# An antibody Fv against YcfA-like protein

This site on YcfA-like protein poses a problem of mixed chemistry. A helical face sets arginines beside small and branched nonpolar side chains, while a neighbouring loop carries acidic groups. A binder has to cover nonpolar surface without leaving buried polar groups short of partners.

Target sequence: MLGLGNGLCSVRRHVGRIRRTWERVINGEADANLDFDDVITLLMALGFRQRVRGSHHALMRPKLDRPLTLQRAGNKAKPYQVRQVRAVILAYNLDLEV

Starting heavy and light variable domains: VH: EVQLQESGPSLVKPSQTLSLTCSVTGDSSSSLYWSWIRKFPGNKLEYMGYIYSDGSTYYHPSLKSRISITRDTSKNQYYLQLNSVTTEDTATYYCASGPADVWGAGTTVTVSS VL: DIVLTQSPATLSVTPGDSVSLSCRASQSIVAALHWYQQKSHESPRLLIKYAKIRDSGIPSRFSGSGSGTDFTLSINSVETEDFGMYFCQQVYDELQTFGGGTKLEIK

Modelled complex:
Amino acid sequence: MLGLGNGLCSVRRHVGRIRRTWERVINGEADANLDFDDVITLLMALGFRQRVRGSHHALMRPKLDRPLTLQRAGNKAKPYQVRQVRAVILAYNLDLEV
Amino acid sequence: EVQLQESGPSLVKPSQTLSLTCSVTGDSSSSLYWSWIRKFPGNKLEYMGYIYSDGSTYYHPSLKSRISITRDTSKNQYYLQLNSVTTEDTATYYCASGPADVWGAGTTVTVSS
Amino acid sequence: DIVLTQSPATLSVTPGDSVSLSCRASQSIVAALHWYQQKSHESPRLLIKYAKIRDSGIPSRFSGSGSGTDFTLSINSVETEDFGMYFCQQVYDELQTFGGGTKLEIK
């Protein structure tokens, strides 16, 4: 019970933050006030790989017809970027690993 | 449940400024942004822009030089201002809240001499 | 701008018929498409969000399908209260746009 290792605590907190981001994106009630980096981290946890050129993040995944392109403009994801991510998750039935 | 009601003039002269108010009542705790949409004669819909809970705005590029969307959170009211109107701005104007996409009843504005 | 083209412009049917309304996007919007119903003198009513998810309280005779550029709203066994205008809306782009509408009318 006592003595969860620092590595285990770090992994559990990282997974918890990703899960909370996923819930906020899927819920649709939080189209604003999501950190851009959290959205990118969620996409990578969903199996995307990214290429970054300047402010442009191209997110690619097997079986996706074309890359999802997100342009960074500050620390927060813009509402439409959240809608794009939600649409991709729903269209391809993406889910986080257990 | 959130309820939205538009109010303002039904007749505006060309070159004047159109000012509309969206009054929000009921449970708006899930509302994060408020939009203005208009429907032209002939049933064409145009998304005009929105304001988020943090005050940031987005405007349709063709309207950007003459549109302003503002708010008074203490009154739970959201405002549309459209400058230098022409007869092409004659439409029914709706406010809507999201992400649940609840719309007001709409208010018809005629721009005519 | 992402252009949404709805067809047909008018669809005349008898209650009990099943119908399909088309919305085609000028570029891929993945599944970021909503369907609205608007009856005379009423505000638009959200039916389907993200191509296939019925909004709360929407009868199961309404269903949506499609992804990418081609989308369909299906009404299984049209009822008399279903007559009116139907609009698609894309919510993929920062500039959201609407289709021109399909009028569903009684034959």

All structures and binding outcomes here come from computation, and none from measurement. Residues are numbered sequentially along each chain, not by an antibody convention. Each candidate is made from and compared with the parent sequence, the best design at that point.

## The heavy chain and the acidic loop

Would you expect heavy Leu32 to Ile to push predicted affinity up or down?

Result: Neither direction, it seems, and the parent sequence stays. In CDR-H1, leucine rests against target Glu29 and Ala30, whereas isoleucine meets target Asp31 and Ala32. One nonpolar contact apparently replaces another of similar value.

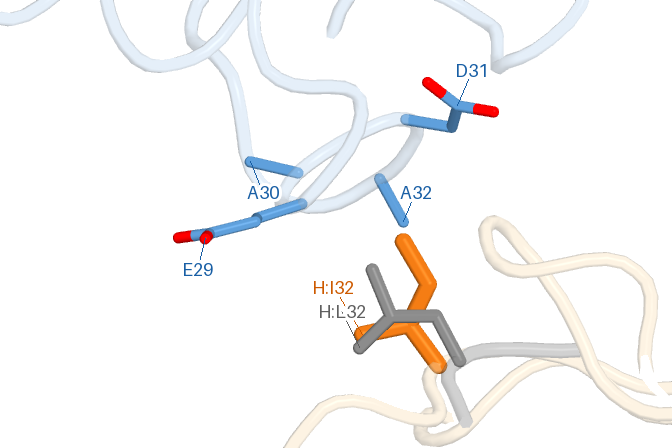
Heavy Leu32 to Ile, with the old side chain grey, the new one orange, and target Glu29, Ala30, Asp31 and Ala32 blue. Throughout, dashed lines are the polar contacts of just the one model drawn; the description keeps to bonds found in a majority of the models.

Does the heavy Pro99 to Tyr candidate show enhanced modelled affinity over the parent sequence?

Result: No, comparable, so proline remains. Tyrosine keeps this CDR-H3 position's contact with target Gly28 and adds target Asp31. Heavy Leu32 also reaches target Ala32, and heavy Tyr33 hydrogen bonds to target Arg83, yet the additions bring no clear benefit.

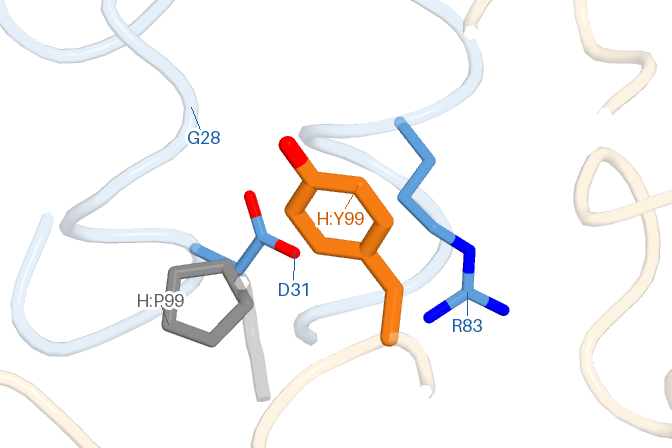
Heavy Pro99 to Tyr near target Gly28, Asp31 and Arg83, with the old binder overlaid on the new pose.

## The light chain along the helical face

Is light Asp93 to Val harmful or helpful to predicted binding?

Result: Very harmful, apparently, and it is discarded. The CDR-L3 aspartate hydrogen bonds through its backbone to target Arg83, but the valine candidate cannot be placed reliably on the target. A branched side chain may disturb the loop's shape, or the negative charge may matter near arginine.

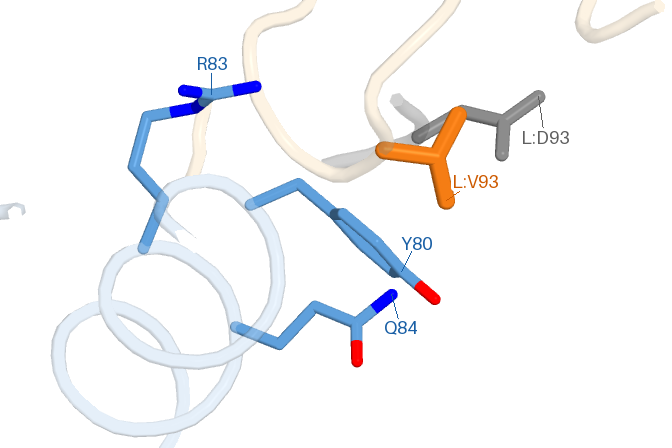
Light Asp93 to Val, overlaid on the earlier pose beside target Tyr80, Arg83 and Gln84.

Does light Gln96 to Glu favour computed binding or disfavour it?

Result: Disfavours it strongly, so glutamine stays. This CDR-L3 residue only grazes target Arg83, and with glutamate no dependable complex emerges. An acid near an arginine looks attractive, and the contacts do not explain the loss.

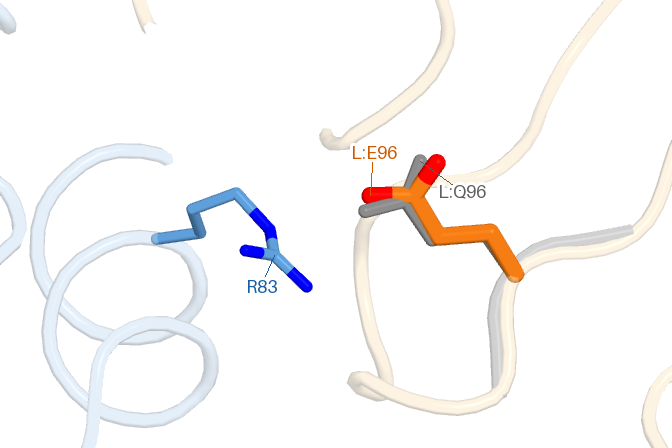
Light Gln96 to Glu, overlaid on the earlier pose beside target Arg83.

Which way do you think light Lys52 to Ile moves predicted affinity?

Result: Far down, and it is dropped. The CDR-L2 lysine merely brushes target Leu90 and Asn93, yet the isoleucine candidate has no convincing placement. Such faint contacts leave the cause unclear.

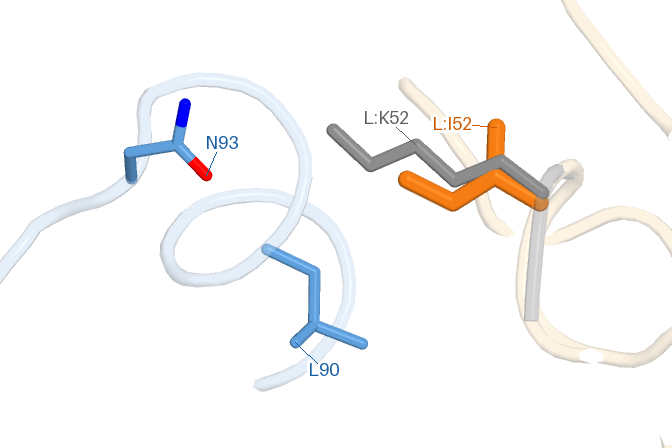
Light Lys52 to Ile, superimposed on the earlier pose near target Leu90 and Asn93.

Is affinity expected to be enhanced by light Glu94 to Tyr?

Result: No, greatly diminished, so glutamate is retained. From CDR-L3 it lies against target Tyr80, while the tyrosine candidate's position on the target is uncertain. With target Lys78 and Arg83 nearby, an acid may suit this spot better than a bulky neutral ring.

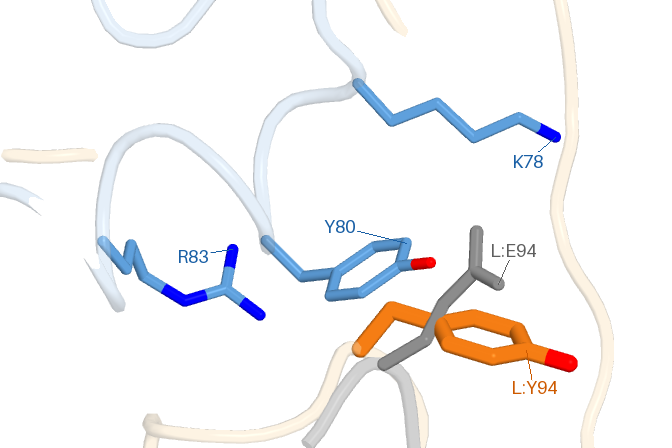
Light Glu94 to Tyr, overlaid on the earlier pose with target Lys78, Tyr80 and Arg83.

Is light Ala31 to Gln predicted to harm binding or help it?

Result: To harm it severely, and the parent sequence stands. The CDR-L1 alanine touches target Ala91, and glutamine yields no trustworthy arrangement of the complex. A polar amide is plausibly a poor match for this nonpolar patch.

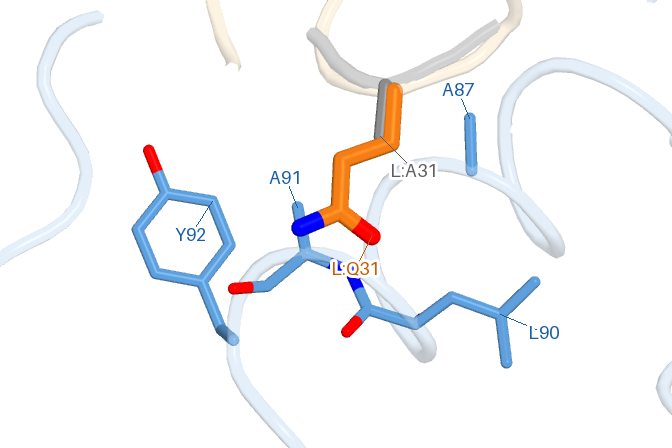
Light Ala31 to Gln, superimposed on the earlier pose among target Ala87, Leu90, Ala91 and Tyr92.

## CDR-H1 and CDR-L3

Does heavy Leu32 to Asp favour or disfavour modelled binding?

Result: Favours it, and this candidate becomes the parent sequence. Aspartate preserves leucine's contacts with target Glu29 and Ala30 and adds hydrogen bonds to the backbone of target Asp31 and Ala32. A carboxylate can accept bonds from backbone amides, which probably explains how an acid suits an acidic loop. Elsewhere, heavy Tyr52 gains a hydrogen bond to target Arg83, while heavy Pro99, light Val30 and light Val91 lose their packing against target Gly28, Ala87 and Arg83, respectively.

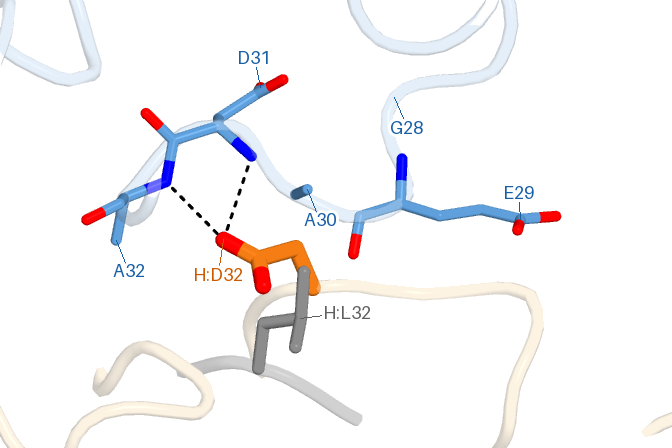
Heavy Leu32 to Asp beside target residues Gly28 through Ala32.

With heavy Asp32 in place, would you say light Gln96 to Glu sends predicted affinity up or down?

Result: Neither direction, it seems, and it is not adopted. Glutamine's glancing contact with target Arg83 becomes a salt bridge, whose benefit may be cancelled by the cost of stripping water from the charges. The same mutation is very damaging in the starting design, so its effect depends on the surrounding sequence.

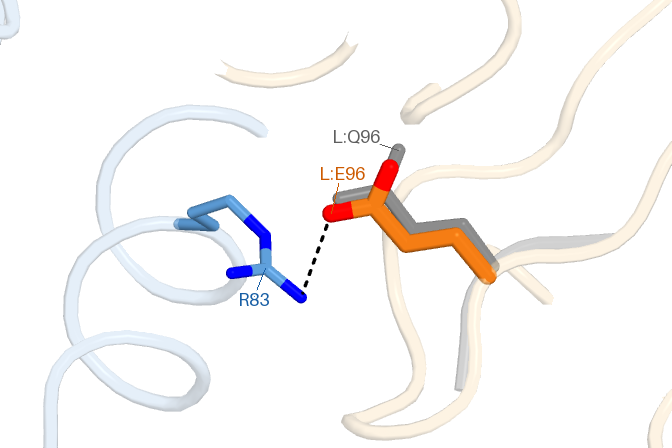
Light Gln96 to Glu beside target Arg83.

## Around the nonpolar helical patch

Does the light Ala31 to Pro candidate show enhanced computed affinity?

Result: No, diminished, so alanine stays. Both residues sit against target Ala91, so contacts alone do not account for the decline. Proline restricts the backbone and removes its amide hydrogen, which may strain CDR-L1.

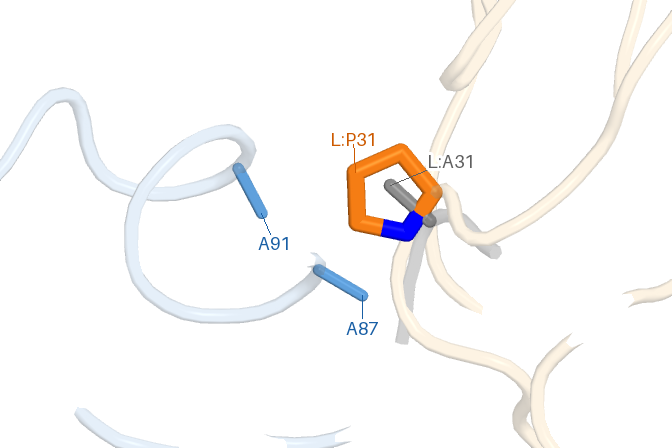
Light Ala31 to Pro near target Ala87 and Ala91.

For expected binding, is light Tyr92 to Arg harmful or helpful?

Result: Very harmful, apparently, and it is rejected. In CDR-L3, tyrosine lies against target Gln84 and makes a backbone hydrogen bond to it, whereas arginine only skims target Tyr80 and Gln84. Hydrogen bonds from heavy Tyr52 to target Arg83 and from the light Ser28 backbone to target Arg66 also disappear, although light Val30 and Val91 recover their packing. A flexible positive side chain is probably a poor substitute for a ring on this arginine-rich surface.

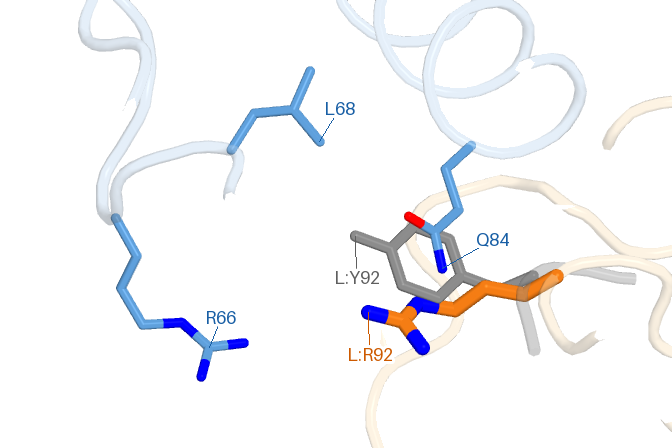
Light Tyr92 to Arg with target Arg66, Leu68 and Gln84.

Is predicted binding favoured or disfavoured by light Tyr50 to Leu?

Result: Heavily disfavoured, so tyrosine remains. Its ring extends from CDR-L2 across target Arg86, Ala87 and Leu90, while leucine scarcely reaches target Leu90. Being nonpolar seems insufficient here without the ring's length and breadth.

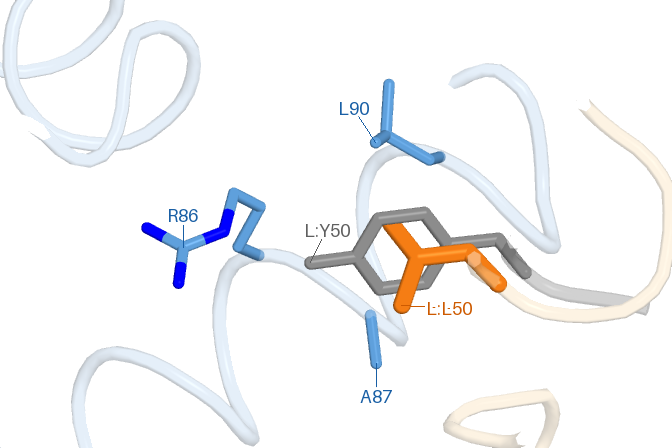
Light Tyr50 to Leu facing target Arg86, Ala87 and Leu90.

In your view, does light Tyr92 to Trp raise or lower modelled affinity?

Result: Raises it, and the mutation joins heavy Asp32 in the parent sequence. Tryptophan retains the packing and backbone hydrogen bond with target Gln84 and spreads onto target Leu68, Ala87 and Val88. The larger ring likely buries nonpolar surface that tyrosine leaves uncovered.

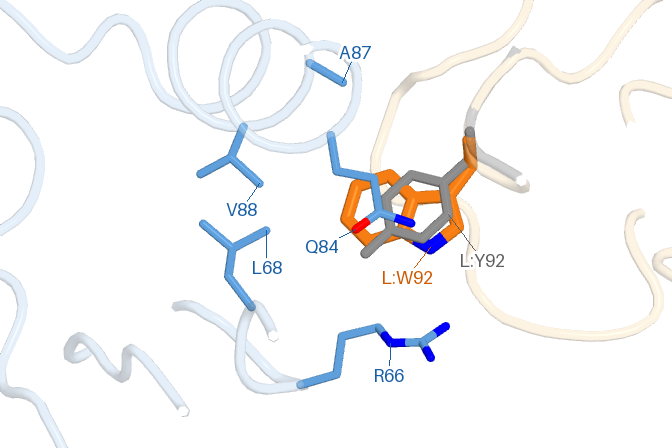
Light Tyr92 to Trp among target Arg66, Leu68, Gln84, Ala87 and Val88.

## CDR-L2, CDR-L1 and CDR-H2

Does light Ile53 to Val enhance predicted affinity over the parent sequence?

Result: No, it is comparable, and isoleucine is kept. The shorter CDR-L2 side chain gives up steady contact with target Leu90. Heavy Tyr33 loses its packing against target Arg83 and heavy Tyr52 its hydrogen bond there, while light Gln96 settles against that arginine and heavy Asp32 against target Ala32. These shifts may roughly balance.

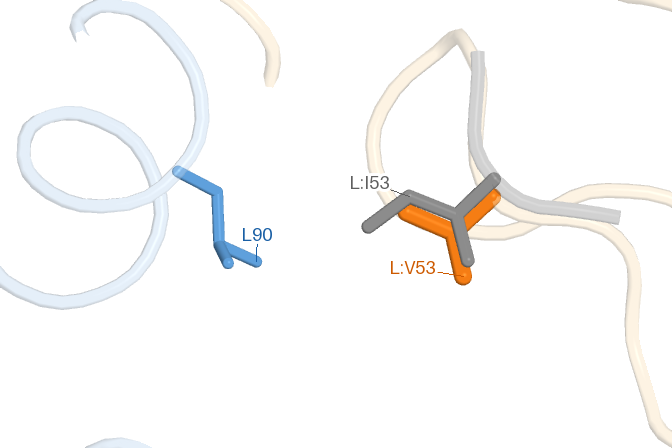
Light Ile53 to Val beside target Leu90.

Is light Ala31 to Leu harmful or helpful to computed binding?

Result: Neither, apparently, so the parent sequence is unchanged. Leucine keeps contact with target Ala91 and adds target Leu90, and light Val30 regains target Ala87. Heavy Asp32 shifts its packing from target Glu29 to Ala32. At target Arg83, heavy Tyr33 trades packing for a hydrogen bond as heavy Tyr52 loses its own. Tolerance of leucine suggests that glutamine's difficulty is polarity more than size, although their parent sequences differ.

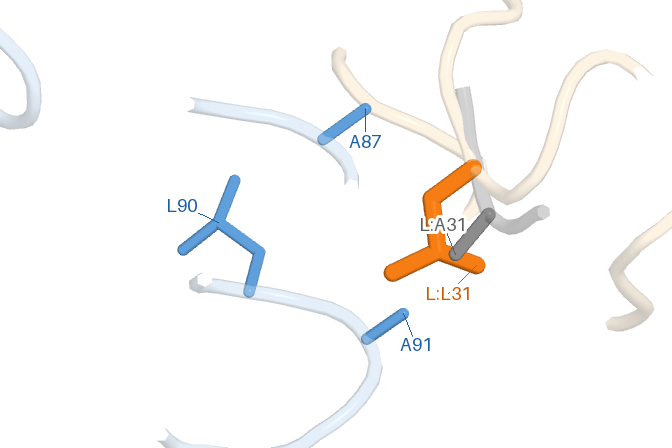
Light Ala31 to Leu near target Ala87, Leu90 and Ala91.

Does heavy Tyr52 to Thr favour predicted binding or disfavour it?

Result: Favours it, and the mutation is carried forward. The CDR-H2 tyrosine touches target Ala32 and Pro79 and hydrogen bonds to target Arg83, while threonine keeps only the alanine contact. Heavy Asp32, however, gains a hydrogen bond to the backbone of target Asn33. Heavy Asp32 and Tyr33 both come to rest against target Ala32, giving up packing with target Glu29 and Arg83, respectively. The smaller side chain may let CDR-H1 fit the target loop more closely.

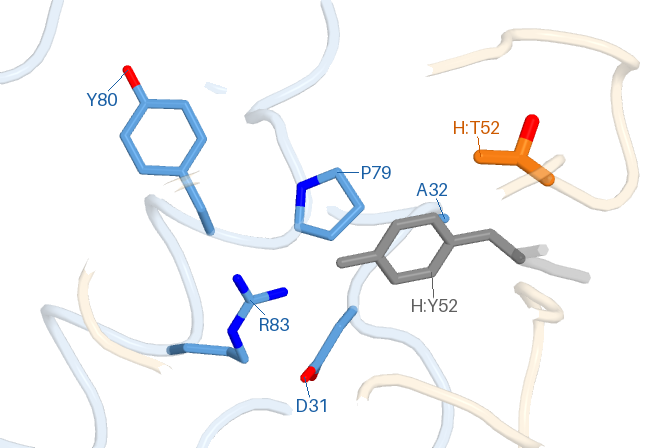
Heavy Tyr52 to Thr with target Asp31, Ala32, Pro79, Tyr80 and Arg83.

## The whole interface

The best design combines heavy Leu32 to Asp, light Tyr92 to Trp and heavy Tyr52 to Thr. It is predicted to bind far better than the starting design, with a confidently modelled interface.

Final sequence: VH: EVQLQESGPSLVKPSQTLSLTCSVTGDSSSSDYWSWIRKFPGNKLEYMGYITSDGSTYYHPSLKSRISITRDTSKNQYYLQLNSVTTEDTATYYCASGPADVWGAGTTVTVSS VL: DIVLTQSPATLSVTPGDSVSLSCRASQSIVAALHWYQQKSHESPRLLIKYAKIRDSGIPSRFSGSGSGTDFTLSINSVETEDFGMYFCQQVWDELQTFGGGTKLEIK

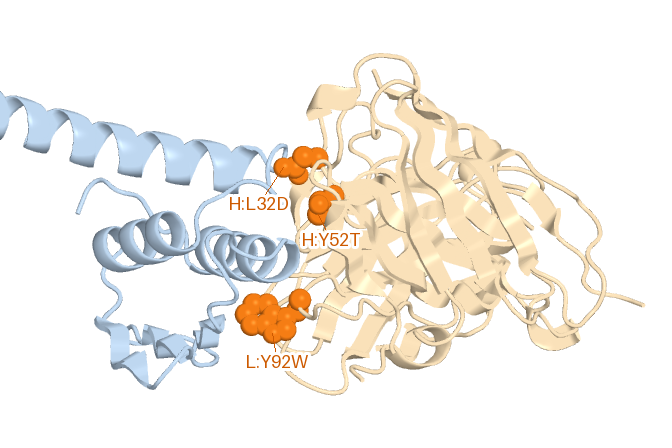
The final complex, with the target pale blue, the binder pale orange and the side chains that differ from the start as orange spheres.

At the target's acidic loop, the predictions favour a short hydrogen bond acceptor, heavy Asp32, facing the backbone of target Asp31, Ala32 and Asn33, with compact heavy Thr52 nearby. On the helical face they favour broad aromatic rings: light Trp92 over target Arg66, Leu68, Gln84, Ala87 and Val88, and light Tyr50 over target Arg86, Ala87 and Leu90. Target Arg83 is held by hydrogen bonds with heavy Tyr33 and the backbones of light Val91 and Asp93.

The predictions also favour retaining acidic light Asp93 and Glu94, along with light Lys52 and Gln96, and having alanine or leucine at light position 31. They argue against glutamine or proline there, arginine at light position 92 and leucine at light position 50. An extra contact or salt bridge alone is no assurance of better predicted binding.